# A nanobody against a BrnT family toxin

The surface this nanobody covers on the BrnT family toxin of Polynucleobacter tropicus combines a patch of hydrophobic side chains, an exposed stretch of backbone and a polar helix near the C-terminus. Every structure and outcome here is a computational prediction, and none comes from an assay.

Target sequence: MDFEWDLAKSNACRNSRNFDFAYVIAIFVDPTLLVEHDQRWDYGEERFRALGIVEGKVYVVVFTRRDKAIRIISARRANGMEVKRYEKNSSSQR

Starting binder: QVQLQESGGGLVQAGGSLRLSCAASGNISSINSMGWYRQAPGKEREFVAAIHEGWLELYADSVKGRFTISRDNAKNTVYLQMNSLKPEDTAVYYCASNNGDYWGQGTQVTVSS

Predicted starting complex, target first:
Amino acid sequence: MDFEWDLAKSNACRNSRNFDFAYVIAIFVDPTLLVEHDQRWDYGEERFRALGIVEGKVYVVVFTRRDKAIRIISARRANGMEVKRYEKNSSSQR
Amino acid sequence: QVQLQESGGGLVQAGGSLRLSCAASGNISSINSMGWYRQAPGKEREFVAAIHEGWLELYADSVKGRFTISRDNAKNTVYLQMNSLKPEDTAVYYCASNNGDYWGQGTQVTVSS
């Protein structure tokens, strides 16, 4: 699984949120990853939203499909509602 | 309500291959991910592979490079192609949808040395 992103966006995330995209892509090894089609906006391309866990913290990653790679668009910590939704999904697998 | 039915399990020699199938029926429009889990005797159920949104494939480290998950949209069926099988792959394999909202009954895979 190959990843790509805009380096400037990753640096901005690191500066404002204290993690970069290289760190947060670890959610893609989370067996309880929640993936949804992101239809909140008309992006002109299909976008997806993943909720996953890294080191005990839940993250929200927006990404798009590219030929051979997953392109990371944005990333942030999940809010309380999103954590609850992730936890409900995680317990359903058990 | 969704029903899942596994098939394709059996006995195979180490180094061999099997293809598991999971056919989904019922309210299939609500399914956005499907996956495989396995449970060996005396062990906890563990994740094997999943396909999200029909394209994003995830694999447990223990099966990467040997197992391939795929989906036939026309048949509402997900496959697990298992190559280079090892005795430690012996387990009951379960199909699940939406990360465990629905489960199949399981199919036995036995790999002899």

Numbering runs sequentially along each chain, without an antibody scheme. Initially, the binder's CDR2 loop, including positions 52 to 58, lies over the target's Phe28, Leu33, Val35, Phe48, Phe63 and Ile70. Its CDR3 loop, including Asn99 and Asp101, reaches the target's Leu33 backbone and the helix bearing Asn89 and Ser92. Each candidate is made from the best design so far and compared with it.

## CDR2 and the hydrophobic patch

The Trp55→Ile variant is set against the starting design, and its predicted binding is far inferior. The binder's Trp55 rests against the target's Phe48, Phe63, Arg65 and Ile70, whereas the variant has no reliable modelled placement. A short, branched side chain may be a poor match for the space the indole covers. Trp55 stays.

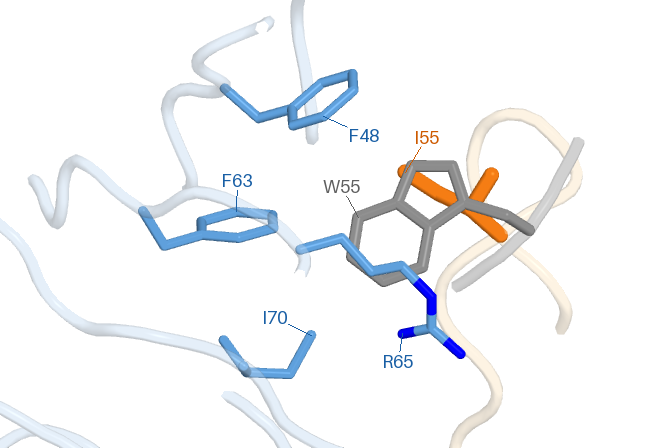
Trp55→Ile beside the target's Phe48, Phe63, Arg65 and Ile70, with the old side chain gray, the new one orange and target residues blue. Each close-up shows one of several predicted models, with close polar atoms joined by dashes; a bond that most other predictions lack is treated as absent in the text.

The Leu58→Gly form of the binder is predicted to grip the target less tightly. Leucine leans on the target's Leu33, and with glycine the binding arrangement becomes uncertain. Removing the side chain probably sacrifices hydrophobic contact and may loosen the backbone, so Leu58 is retained.

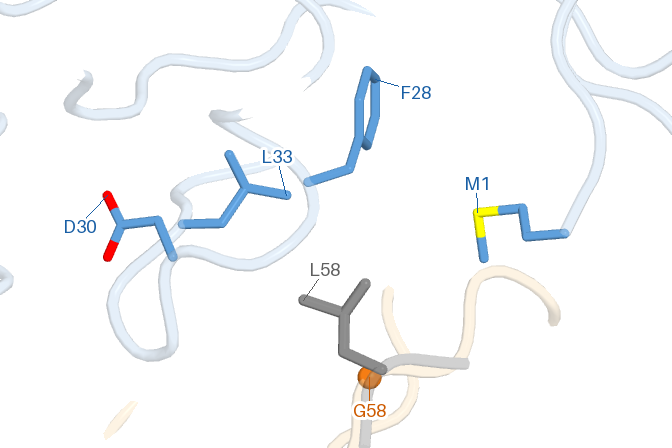
Leu58→Gly near the target's Met1, Phe28, Asp30 and Leu33.

Should Glu53→Ile be made, recognition of the target is expected to improve. Glutamate hydrogen-bonds to the backbone of the target's His37 and touches Phe48. Isoleucine gives up that bond but nestles against Val35, Glu36, Phe48 and Phe63, while the binder's Trp103 loses contact with the target's Gln93. This largely nonpolar site plausibly suits a hydrocarbon better than a charge, which is costly to strip of water. Ile53 is carried forward.

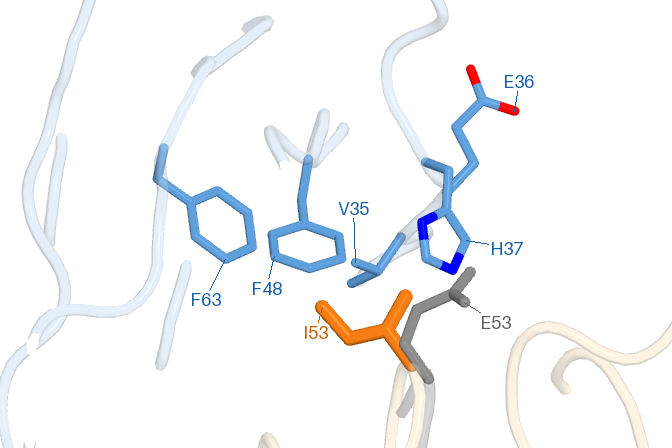
Glu53→Ile among the target's Val35, Glu36, His37, Phe48 and Phe63.

If Trp55→Lys were made, predicted binding would be compromised. The tryptophan's broad contact shrinks to a graze of the target's Arg65, where lysine may suffer repulsion between like charges. The binder's Asn32 gains a hydrogen bond to the target's Val35 backbone, and Ile53 trades Phe63 for His37, but these changes apparently do not compensate. Trp55 remains.

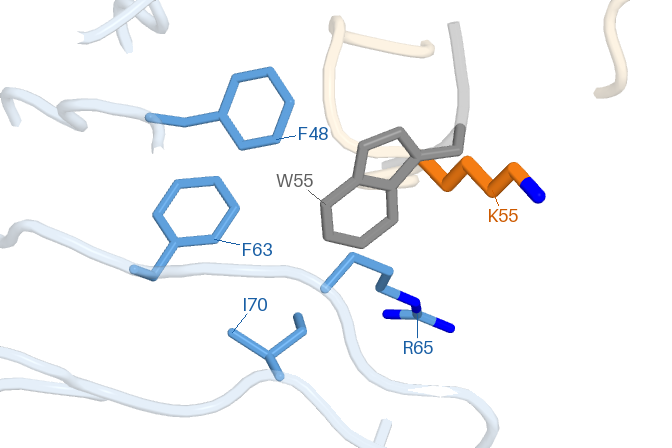
Trp55→Lys beside the target's Phe48, Phe63, Arg65 and Ile70.

Under Leu58→Ile, computed affinity holds roughly steady. Both side chains sit against the target's Leu33, suggesting that this contact accepts either branching pattern at the same size. With no clear gain, Leu58 stays.

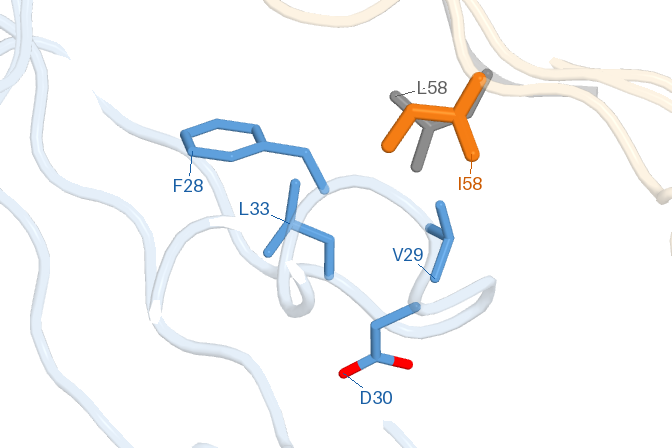
Leu58→Ile near the target's Phe28, Val29, Asp30 and Leu33.

Carrying Leu56→Ile, the binder is impaired in predicted binding relative to the best design so far. Leucine reaches the target's Met1, Phe28 and Phe63, while isoleucine keeps only Phe63. The binder's Leu58 picks up Val29, but Ile53 loses Glu36. Branching closer to the backbone seems to fit poorly in this version of the loop, with tryptophan next door, and Leu56 is kept.

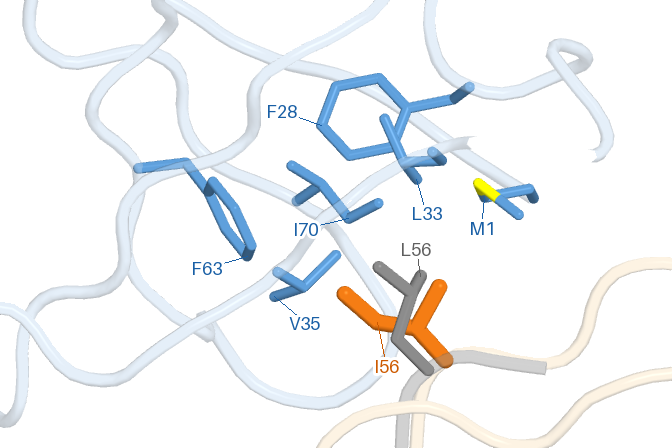
Leu56→Ile among the target's Met1, Phe28, Leu33, Val35, Phe63 and Ile70.

Set against the best design so far, the Ile53→Phe variant shows far inferior predicted binding. Isoleucine fits against the target's Val35, Glu36, Phe48 and Phe63, but the phenylalanine variant yields no dependable complex. A rigid ring may be too bulky for this site, however hydrophobic it is. Ile53 stays.

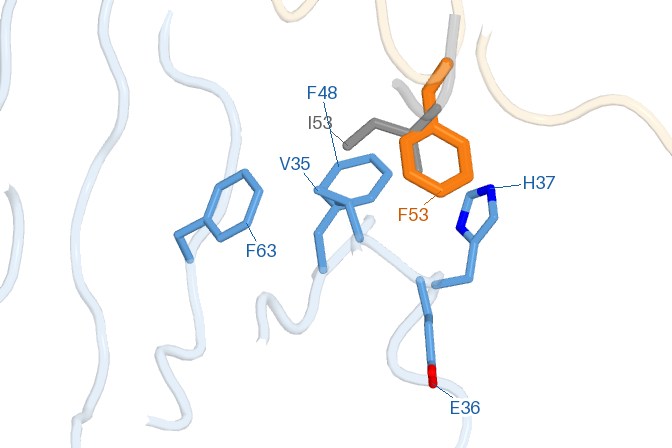
Ile53→Phe among the target's Val35, Glu36, His37, Phe48 and Phe63.

The Leu58→Ala form is modelled to hold the target less tightly. Alanine makes no lasting contact where leucine meets the target's Leu33, and the binder's Asn99 also loses touch with Gln93. As the glycine result suggests too, this position seems to need some reach, so leucine remains.

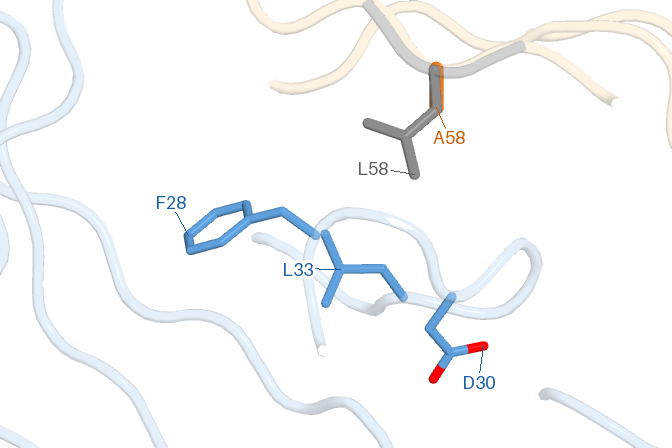
Leu58→Ala near the target's Phe28, Asp30 and Leu33.

Should Trp55→Gln be made, predicted recognition will improve. The indole's contacts with the target's Phe48, Phe63 and Ile70 disappear, while glutamine lies against Arg65 and hydrogen-bonds to it through its own backbone. Elsewhere, the binder's Asn32 bonds to the Val35 backbone, Ile53 exchanges Phe63 for His37, and Leu58 gains Val29 as Leu56 loses Met1.

The lysine variant shares the shifts at Asn32 and Ile53, so those alone cannot explain the gain. A neutral, flexible side chain may let the loop settle against Arg65 in a way that charged lysine and branched isoleucine do not. Gln55 is carried forward.

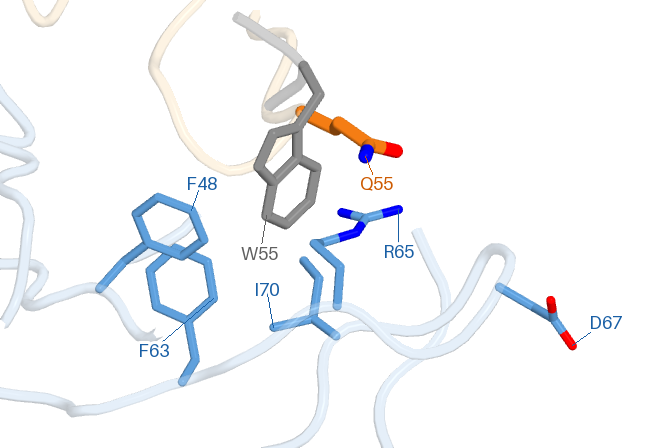
Trp55→Gln beside the target's Phe48, Phe63, Arg65, Asp67 and Ile70.

## CDR3 beside the C-terminal helix

If Asp101→Gly were made, binding would be expected to suffer severely. Aspartate only brushes the target's Ser92, yet the glycine variant cannot be placed with confidence. So faint a contact does not explain the loss; glycine may instead make CDR3 too flexible. Asp101 stays.

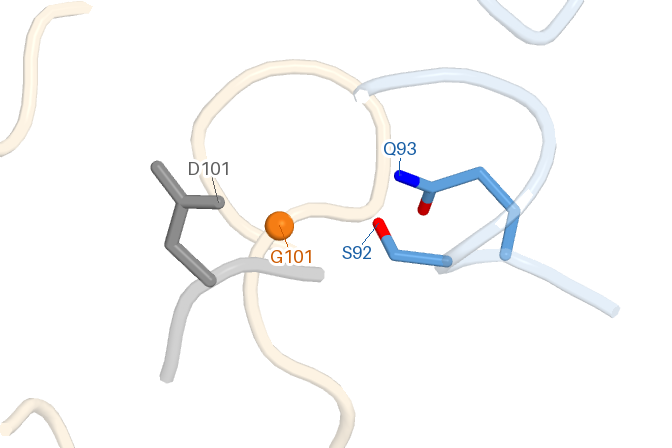
Asp101→Gly near the target's Ser92 and Gln93.

## CDR2 around the target's Phe28

Under Leu58→Phe, predicted affinity goes down. Leucine at this stage touches the target's Val29 and Pro31, and the ring spreads further, over Met1, Phe28, Val29, Asp30, Pro31 and Leu33. The binder's His52 gains a hydrogen bond to the Pro31 backbone. Its Asn99 forms bonds to Asn89 and Gln93, but loses its packing against Asn89 and its bond to the Leu33 backbone. The ring may be nudging the binder out of a better seat, a reminder that more contact need not mean a better fit. Leu58 is retained.

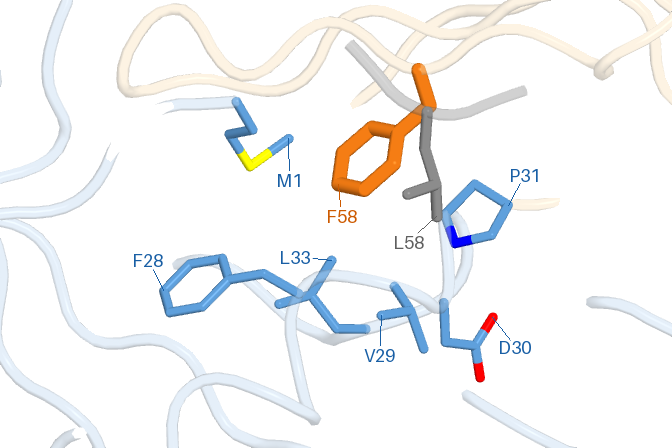
Leu58→Phe beside the target's Met1, Phe28, Val29, Asp30, Pro31 and Leu33.

Carrying Leu56→Val, the binder is improved in predicted binding. Valine keeps the target's Phe28 and Phe63 but lets go of Ile70. The binder's Gly54 gains a backbone hydrogen bond to Arg65, Leu58 reaches Asp30, and Asn99 exchanges a bond to Ser92 for one to Asn89. With glutamine now at position 55, a shorter side chain may let the loop sit closer. Val56 is carried forward.

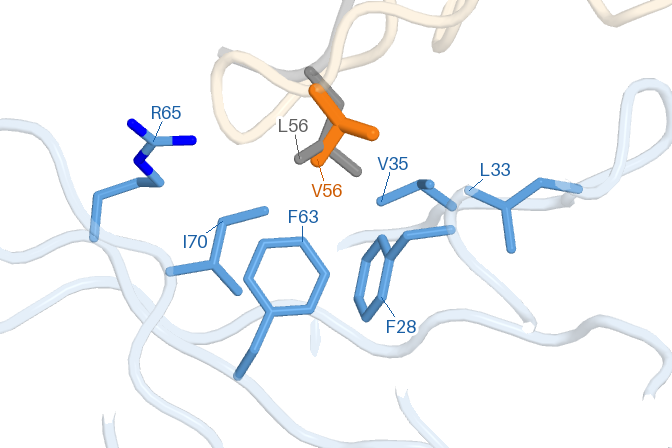
Leu56→Val among the target's Phe28, Leu33, Val35, Phe63, Arg65 and Ile70.

The Glu57→Leu variant, compared with the best design so far, proves far inferior in computed binding. Glutamate makes only glancing contact with the target's Met1, and the leucine variant has no trustworthy docked position. The contacts leave this unexplained, although the charge might help support the loop. Glu57 stays.

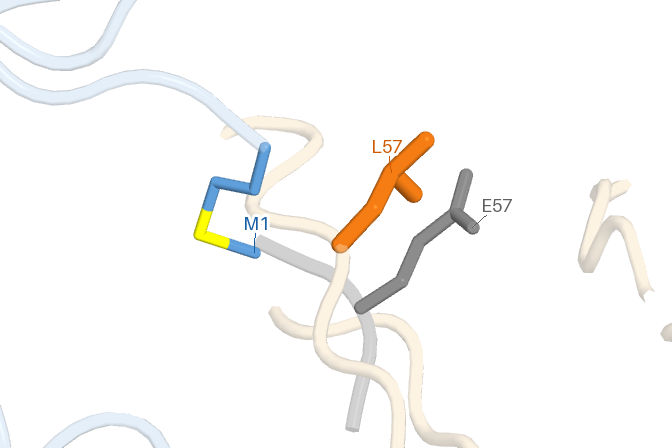
Glu57→Leu near the target's Met1.

The Val56→Thr form is predicted to grip the target much less tightly. Valine sits against the target's Phe28 and Phe63, while with threonine no convincing complex emerges. The two side chains are similar in shape, so the likely cost is placing a hydroxyl against nonpolar rings. Val56 remains.

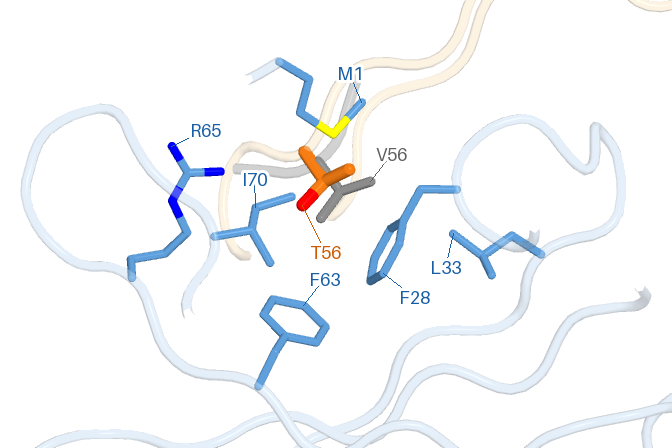
Val56→Thr among the target's Met1, Phe28, Leu33, Phe63, Arg65 and Ile70.

## CDR2 and CDR3 across the site

Should Glu57→Ala + Leu58→Phe + Asp101→Glu be made, recognition is expected to deteriorate sharply. Beforehand, the binder's Glu57 skims the target's Met1, Leu58 contacts Val29, Asp30 and Leu33, and Asp101 has no steady partner. Afterwards the whole placement is uncertain. Earlier results make positions 57 and 58 suspects, but no single substitution can be blamed, and none is kept.

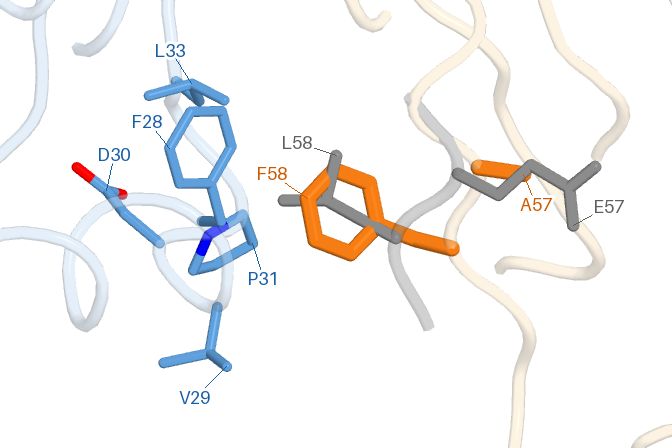
Glu57→Ala + Leu58→Phe near the target's Phe28, Val29, Asp30, Pro31 and Leu33.

If Val56→Ile + Asn99→Arg + Asp101→Glu were made, predicted binding would be improved. Isoleucine adds the target's Ile70 to valine's contacts with Phe28 and Phe63. Where asparagine bonds to Asn89 and the Leu33 backbone, arginine bonds to the backbones of Thr32 and Tyr86 and lies along Thr32, Leu34 and Asn89. Position 101 still has no persistent contact. The binder's Asn32 loses its bond to Val35, and Leu58 loses Asp30.

Arginine's length and hydrogen-bond donors plausibly suit bridging the target's loop and helix, but the gain belongs to the combination. Ile56 fares poorly in the earlier Trp55 design, so its fit may depend on its neighbours. All three substitutions are carried forward.

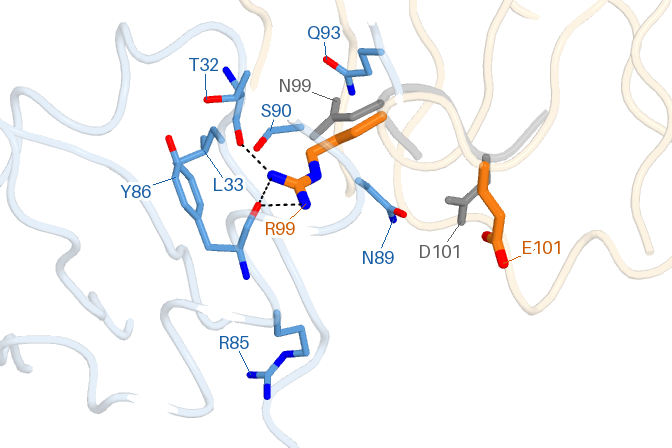
Asn99→Arg + Asp101→Glu beside the target's Thr32, Leu33, Arg85, Tyr86, Asn89, Ser90 and Gln93.

Under Arg99→Tyr, computed affinity falls steeply. Arginine links the backbones of the target's Thr32 and Tyr86, whereas the tyrosine variant finds no well-defined position. A stiff ring with one hydroxyl probably cannot reproduce the polar contacts of either arginine or asparagine. Arg99 stays.

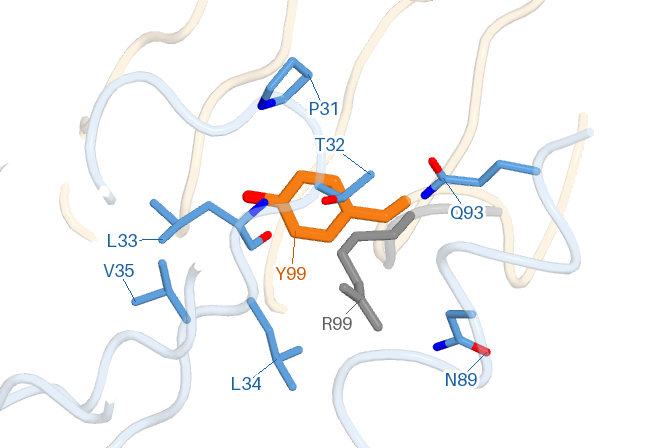
Arg99→Tyr among the target's Pro31, Thr32, Leu33, Leu34, Val35, Asn89 and Gln93.

## The whole interface

The best design overall carries Glu53→Ile + Trp55→Gln + Leu56→Ile + Asn99→Arg + Asp101→Glu. It is predicted to bind far better than the starting design, with a confidently modelled interface.

Final binder: QVQLQESGGGLVQAGGSLRLSCAASGNISSINSMGWYRQAPGKEREFVAAIHIGQIELYADSVKGRFTISRDNAKNTVYLQMNSLKPEDTAVYYCASNRGEYWGQGTQVTVSS

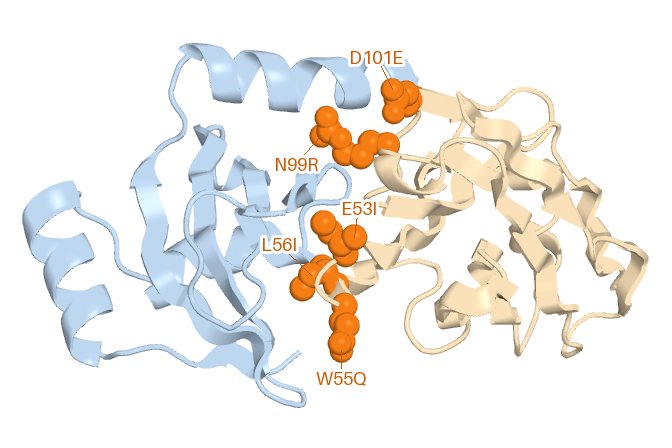
The final complex, with the target pale blue, the binder pale orange and side chains that differ from the start as orange spheres.

The predictions favor medium-sized aliphatic side chains in CDR2: isoleucine at 53 against the target's Val35 and Phe48, valine or isoleucine at 56 against Phe28 and Phe63 when glutamine is next door, and leucine or isoleucine at 58 against Leu33. Neutral glutamine is preferred at 55, where its backbone and that of Gly54 bond to the target's Arg65. The binder's Phe47 and His52 add contacts with Pro31, Leu33 and Val35, though neither is varied here. In CDR3, position 99 appears to suit a polar hydrogen-bonding side chain, with arginine bridging the target's Thr32 and Tyr86 in the best combination.

The predictions also favor keeping Glu57 and an acidic residue at 101, despite their scant direct contact. They argue against aromatic rings at 53, 58 and 99, isoleucine or lysine at 55, a hydroxyl at 56, glycine or alanine at 58, and glycine at 101.